Designing a minibinder against a hemerythrin-like protein

A tyrosine is the landmark of this site, standing on a helical face where leucine, isoleucine, valine and methionine lie among charged side chains. The target is a hemerythrin-like domain-containing protein from Desulfuromonadia.

Target sequence: MSIFEWDDSFALNIPDIDEQHQRLISMISDLEAAVREGTGGLIISYVLQELIRYIAIHFEDEERLMLTHGFPGLGGHRQEHDFFVSRVKHIKENFRDGDIMSKETLDFLKEWISCHIKGTDQIYAAFIKAENR

Starting binder, 66 residues: QDLESLAEFLKKNPKKITKRTIKFLLRFLDWLDEYGGKKGHHKGKEKKKRKELKKVLYEIYKKQFL

A model of the two together, with the target as the first chain:
């Protein structure tokens, strides 16, 4: 049984972004617990839908921050955000059973968020920190 | 799936949700209210729908866990 929760390896040390990531990770963890309890698919689907909507808005915040600081890797970073959106769309289109669709979406979300924050996000965070020196 | 369908489902199936999940949903809905206000998108329509779902959740909580 794996636990999906915040730890210091996620930290970018950008307070507003770290808060958004902490909230997101917390909500994903709570949603996973609800899935394990056998919570009905309508509840799971609704929460997932709103989480995906929040993530898209969070992407806008990150991209705005990158643009404001002139991060040269914004284009590549935006492509990773686009990949996430595209993958979620394909999962929704290819799974007719809402429970299966929700499980696939949740699994993708956990894996993608962890890799993205711990890897790709660290690059722009390092750029911004270098500016402040 | 919209919030009205979810509220209606829970009214008809109050035993299909646990105390822990009610508490989670209430925290989640409060968070959406706070975050939606900051970003200004779909605030009025969605906020009303969230308020109705909260009412349903509170009624289930009162009947089954208090």
């Amino acid at each position: 049984m794996s636990i999906f929760e915040w730890d210091d390896s996620f930290a970018l040390n950008i307070p507003d972004i770290d808060e958004q990531h902490q909230r997101l990770i917390s909500m994903i963890s709570d949603l996973e617990a609800a899935v394990r309890e056998g919570t009905g698919g309508l509840i799971i689907s609704y929460v997932l839908q709103e989480l995906i909507r929040y993530i898209a808005i969070h992407f806008e915040d990150e991209e705005r921050l990158m643009l404001t600081h002139g991060f040269p890797g914004l284009g590549g970073h935006r492509q990773e955000h686009d990949f996430f959106v595209s993958r979620v769309k394909h999962i929704k289109e290819n799974f007719r059973d809402g429970d299966i669709m929700s499980k696939e979406t949740l699994d993708f979300l956990k894996e993608w968020i962890s890799c993205h924050i711990k890897g790709t996000d660290q690059i722009y965070a390092a750029f911004i920190k270098a500016e402040n020196r | 799936q919209d919030l009205e369908s979810l509220a209606e489902f829970l009214k008809k199936n109050p035993k299909k949700i646990t105390k822990r999940t009610i508490k989670f949903l209430l925290r989640f809905l409060d968070w959406l209210d706070e975050y939606g206000g900051k970003k200004g998108h779909h605030k009025g329509k969605e906020k009303k729908k969230r308020k109705e779902l909260k009412k349903v959740l509170y009624e289930i909580y009162k009947k089954q866990f208090l």

That tyrosine is the target's Tyr46. The binder's first helix rests against it, Leu42 and Ile43, while the second runs across the target from Glu37 to Asp61. All structures and outcomes here are computed, and none has been measured. Each round edits the best design so far, the parent sequence.

Round 1 tries R20Y, which scores below the parent sequence. The binder's Arg20, in the second helix, forms a salt bridge with target Glu37. Tyrosine still touches the glutamate but cannot pair with its charge, which probably contributes to the drop.

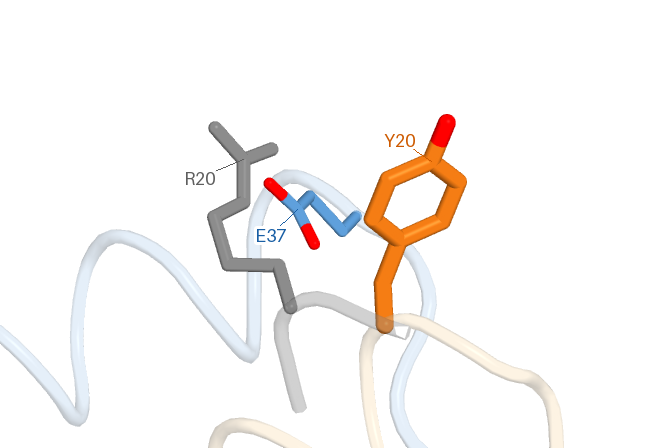
R20Y beside target Glu37, with the old side chain gray, the new one orange and the target's residues blue. These views use one predicted model apiece and draw its polar contacts as dashes; the text counts only contacts that most of the models share.

In round 2, L32F with K39L scores below the parent sequence. Binder Phe32 only grazes target Glu50, where leucine sat snugly. Binder Leu39 trades a salt bridge to target Asp61 for contact with Tyr54 and Ile57. Either edit could be responsible.

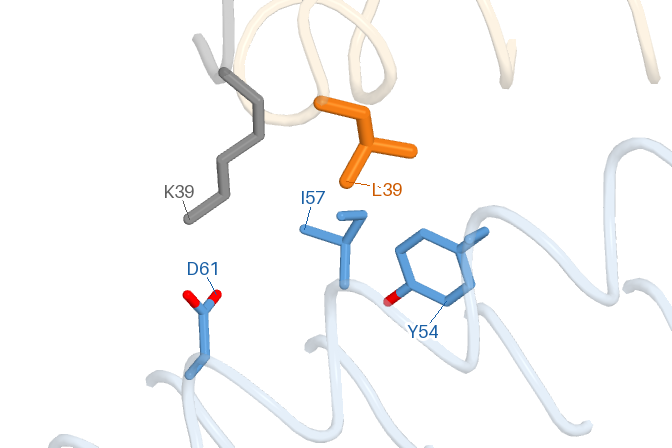
K39L with target Tyr54, Ile57 and Asp61.

Round 3 combines F24E and E34K and scores far below the parent sequence. The binder's Phe24 lies against target Asp30, Leu31 and Val47, whereas its Glu34 hardly reaches target Arg23. The variant cannot be placed reliably, but putting a carboxylate among nonpolar groups and beside an aspartate is a plausible cause.

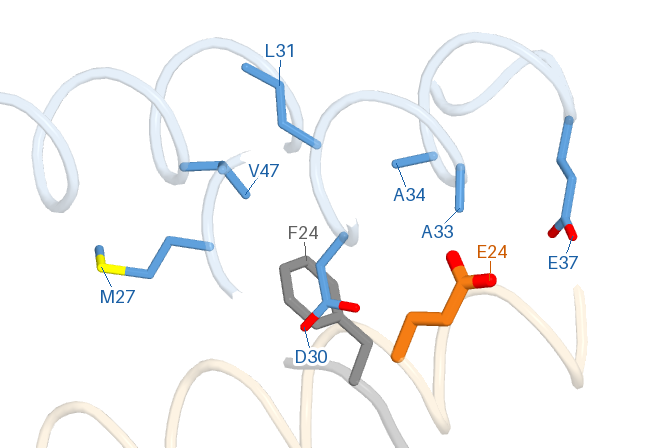
F24E among target residues including Asp30, Leu31 and Val47.

F28R and W31L, in round 4, score far below the parent sequence. Midway along the second helix, binder Phe28 nestles among target Met27, Val47, Glu50 and Leu51, and binder Trp31 covers target Arg23, Met27 and Tyr54. Both rings go at once, leaving no trustworthy pose to interpret.

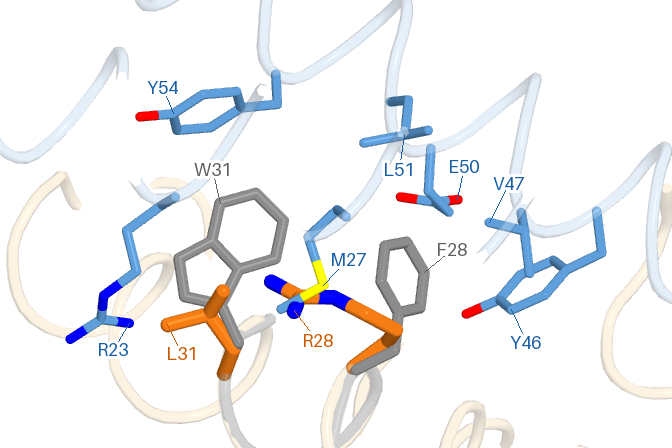
F28R and W31L laid onto the earlier design's pose, near target Arg23, Met27, Val47 and Tyr54.

Round 5 makes F28G alone, and it scores below the parent sequence. Glycine merely brushes target Arg23 and Glu50. The binder shifts, and its Leu25 and Trp31 lose target Ile43 and Met27, respectively. The phenyl ring seems both to fill this patch and to keep its neighbours in register.

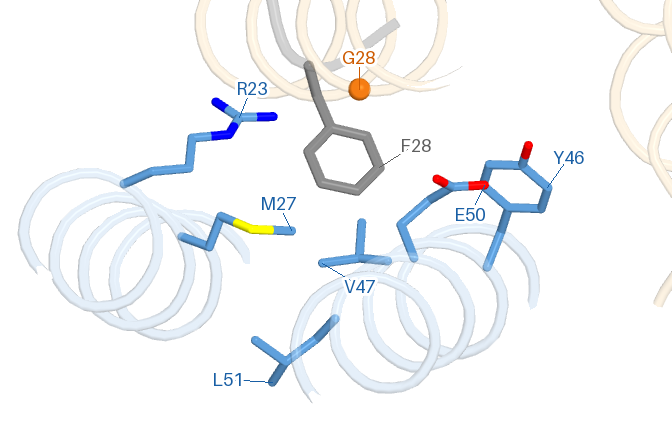
F28G with target Arg23, Met27, Val47, Glu50 and Leu51.

With F28Q and R50Q, round 6 scores far below the parent sequence. Binder Arg50, in the third helix, scarcely meets target Tyr46, so suspicion falls on replacing the ring with a polar amide. The variant's placement is too uncertain to confirm this.

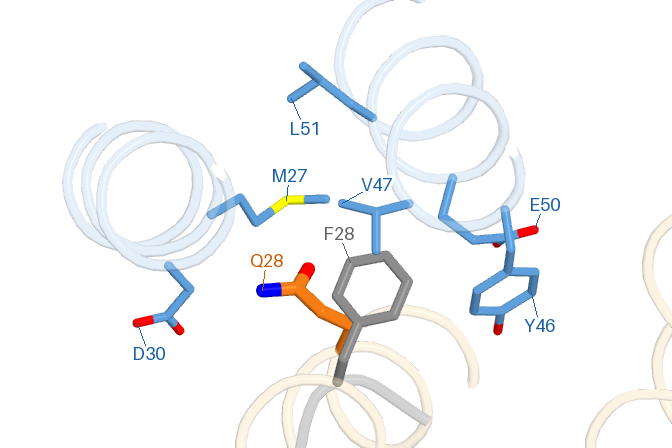
F28Q facing target Met27, Val47, Glu50 and Leu51.

Round 7 pairs F28W with E34G, scoring far below the parent sequence. No dependable pose emerges. Tryptophan may be too bulky for the space by target Met27 and Val47, and glycine may loosen the binder's second helix.

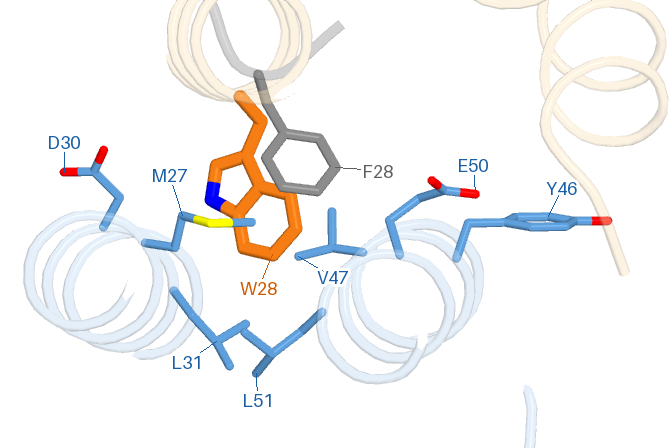
F28W near target Met27, Leu31, Val47 and Glu50.

In round 8, L3A with Y35F scores above the parent sequence, and both edits are carried forward. Binder Ala3 still touches target Tyr46, and binder Phe35 stays on target Tyr54 and Ile57 without the hydroxyl. The binder's Gln1 gains a backbone hydrogen bond to target Gln49, and its Leu53 reaches Tyr46, though its Phe24 loses target Leu31. A smaller residue 3 might let the helices settle closer, but neither edit is tested alone.

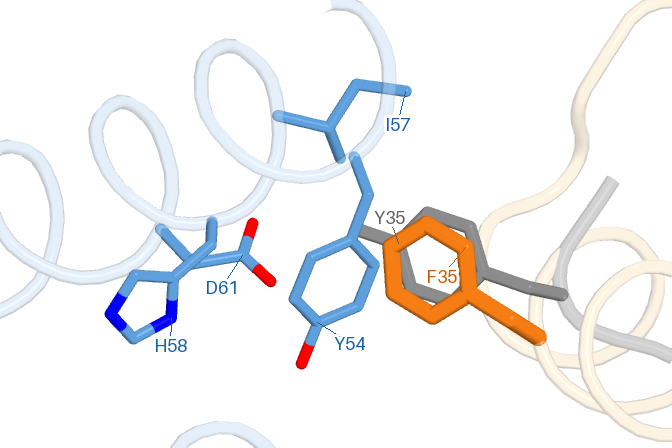
Y35F with target Tyr54, Ile57, His58 and Asp61.

L10P and F28K follow in round 9 and score far below the parent sequence. Binder Leu10 only skims target Ile43, but proline could break the first helix. Lysine would bring charge to where the ring meets target Met27 and Val47. Without a credible pose, both explanations remain open.

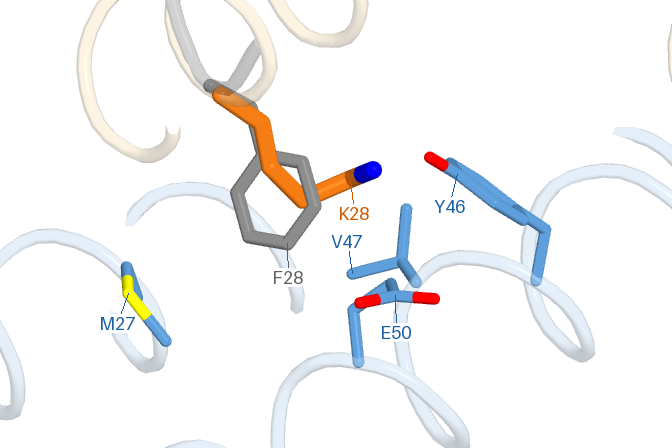
F28K laid onto the earlier design's pose, with target Met27, Tyr46, Val47 and Glu50.

Round 10, L6D with R20F, scores far below the parent sequence. Binder Leu6 sits among target Leu42, Ile43 and Tyr46, a greasy setting ill suited to aspartate, and R20F removes a positive charge beside target Glu37. The new contacts cannot be modelled with confidence.

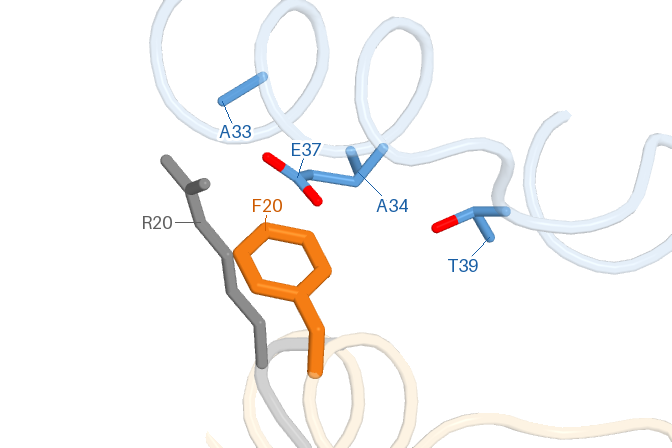
R20F near target Ala33, Ala34, Glu37 and Thr39.

Round 11 introduces G36F, which scores above the parent sequence and is kept. Glycine at this point in the second helix has no lasting contact, whereas phenylalanine lies against target Arg53 and Ile57. Binder Phe35 also picks up target Gln20. The gain probably comes from covering the isoleucine and the arginine's aliphatic stem, and replacing glycine may steady the helix too.

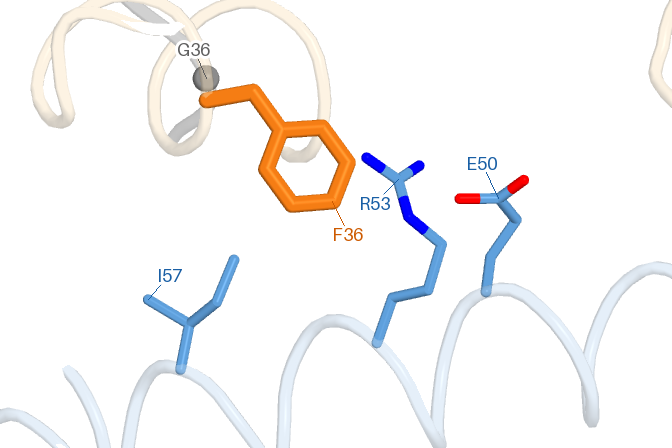
G36F with target Glu50, Arg53 and Ile57.

T18S and W31I, in round 12, score above the parent sequence, and both stay. In the binder's loop, Ser18 keeps the hydrogen bond to target Glu37 without threonine's packing. Binder Ile31 holds target Arg23 and Met27 but gives up Ser26. Meanwhile, the binder's Phe24 regains target Leu31 and its Lys39 leans on target Asp61. Smaller side chains may seat the helix better, though the credit belongs to the pair.

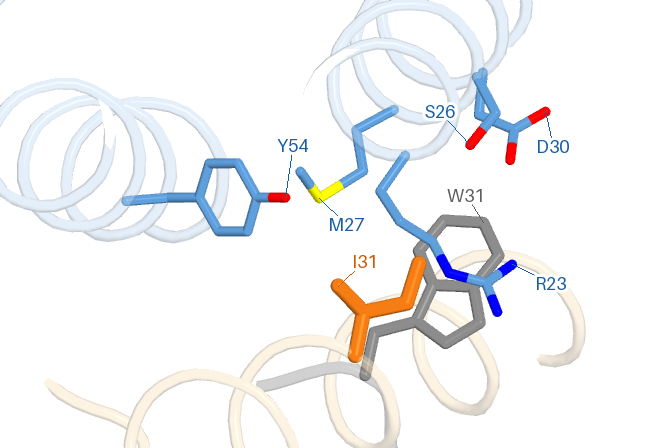
W31I beside target Arg23, Ser26 and Met27.

Round 13 tries R27K and H41R and scores about level with the parent sequence, which stays as it is. Binder Lys27 preserves the salt bridge to target Asp30 and adds a hydrogen bond to Ser26. Binder Arg41, in a loop, remains on target Ile57 and pairs with Glu60, but approaches Arg64, so attraction and repulsion may cancel.

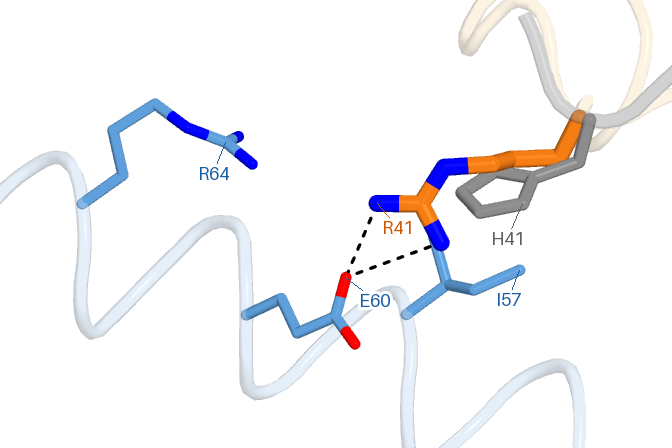
H41R with target Ile57, Glu60 and Arg64.

In round 14, S5K with F28V scores below the parent sequence. Unlike the serine, binder Lys5 engages the target, touching Leu42 and forming a salt bridge with Asp97. Binder Val28 keeps target Met27 but falls short of Val47 and Glu50. The added contacts apparently do not make up for the missing ring.

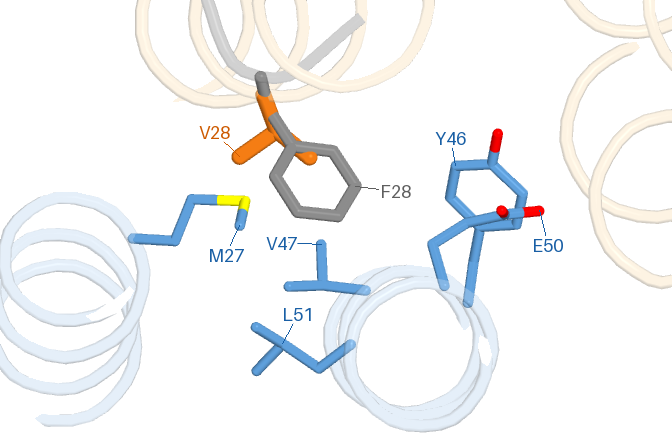
F28V facing target Met27, Val47 and Glu50.

Q1I, in round 15, scores about the same as the parent sequence and is not adopted. Isoleucine retains the backbone hydrogen bond to target Gln49 and adds contact with Leu42, Ser45 and Tyr46. The contacts do not explain why this brings no benefit.

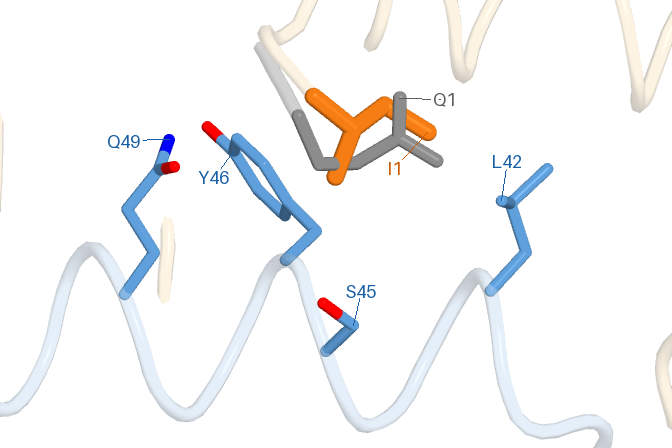
Q1I with target Leu42, Ser45, Tyr46 and Gln49.

Round 16 makes F35S, and the design scores below the parent sequence. Binder Phe35 spans target Gln20, Tyr54, Ile57 and His58, while serine reaches only Tyr54. Since tyrosine also serves at this position, the ring's breadth is probably what matters.

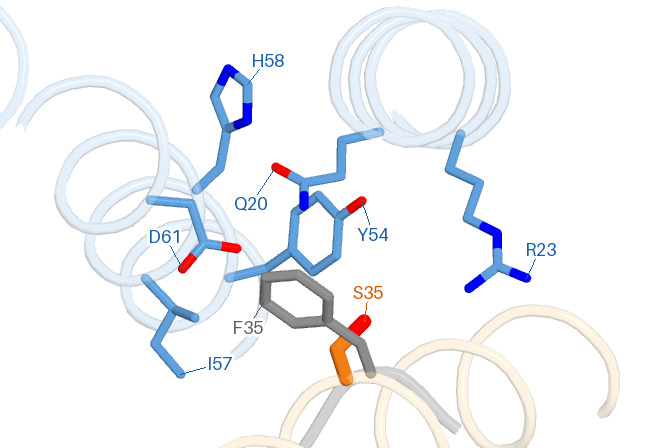
F35S among target Gln20, Tyr54, Ile57 and His58.

With F24W and L53Y, round 17 scores below the parent sequence. Binder Trp24 retains target Ala34 and Val47 but loses Asp30 and Leu31. Binder Tyr53 touches target Tyr46 as leucine does, while binder Ala3 comes away from it. Either larger side chain might disturb the fit.

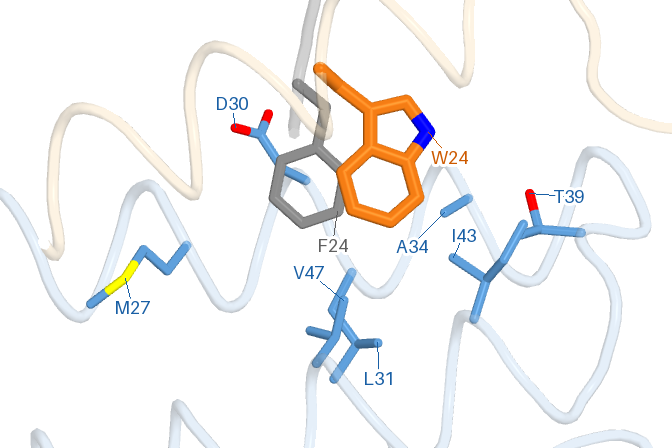
F24W near target Asp30, Leu31, Ala34 and Val47.

Round 18 joins E8D to H41R and scores roughly even with the parent sequence, so neither edit is kept. Binder position 8 makes no persistent contact with either acid in place. Binder Arg41 again pairs with target Glu60 near Arg64, with no evident net gain.

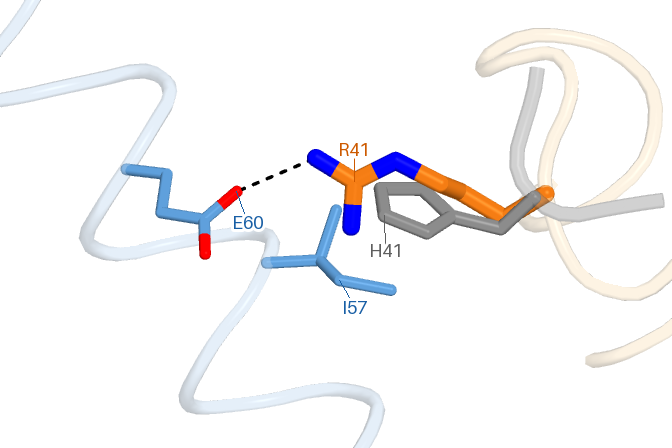
H41R beside target Ile57 and Glu60.

The best design is the one from round 12, carrying L3A, T18S, W31I, Y35F and G36F. It scores far above the start, and its interface is predicted with confidence.

Final sequence: QDAESLAEFLKKNPKKISKRTIKFLLRFLDILDEFFGKKGHHKGKEKKKRKELKKVLYEIYKKQFL

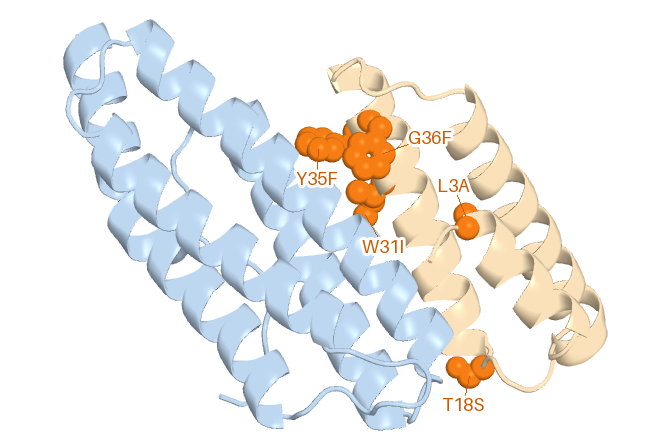
The whole final complex, with the target pale blue, the binder pale orange and side chains that differ from the start as orange spheres.

For this target, the predictions favor a second helix lined with well-fitted nonpolar side chains. The binder's Phe28 belongs over target Met27 and Val47, and its Phe24 by target Leu31 and Ala34. Farther along, rings at binder positions 35 and 36 cover the target's Arg53, Tyr54 and Ile57, while isoleucine suffices at binder position 31. The target's Leu42, Ile43 and Tyr46 call for nonpolar partners too, supplied by the binder's Leu6, Phe9, Ile17, Leu25, Leu29 and Leu53, with alanine enough at position 3.

Around that core, the favored design offers hydroxyls at 18 and 21 to target Glu37, keeps arginine at 20, and sets positive charges at 27 and 39 against target Asp30 and Asp61. The predictions argue against shrinking the binder's Phe28 or Phe35. Less directly, since the edits come in pairs, they argue against charge at binder positions 6, 24 and 28 and tryptophan at 24 or 28. Extra contacts at the binder's N-terminus or from loop position 41 bring no clear improvement in predicted binding.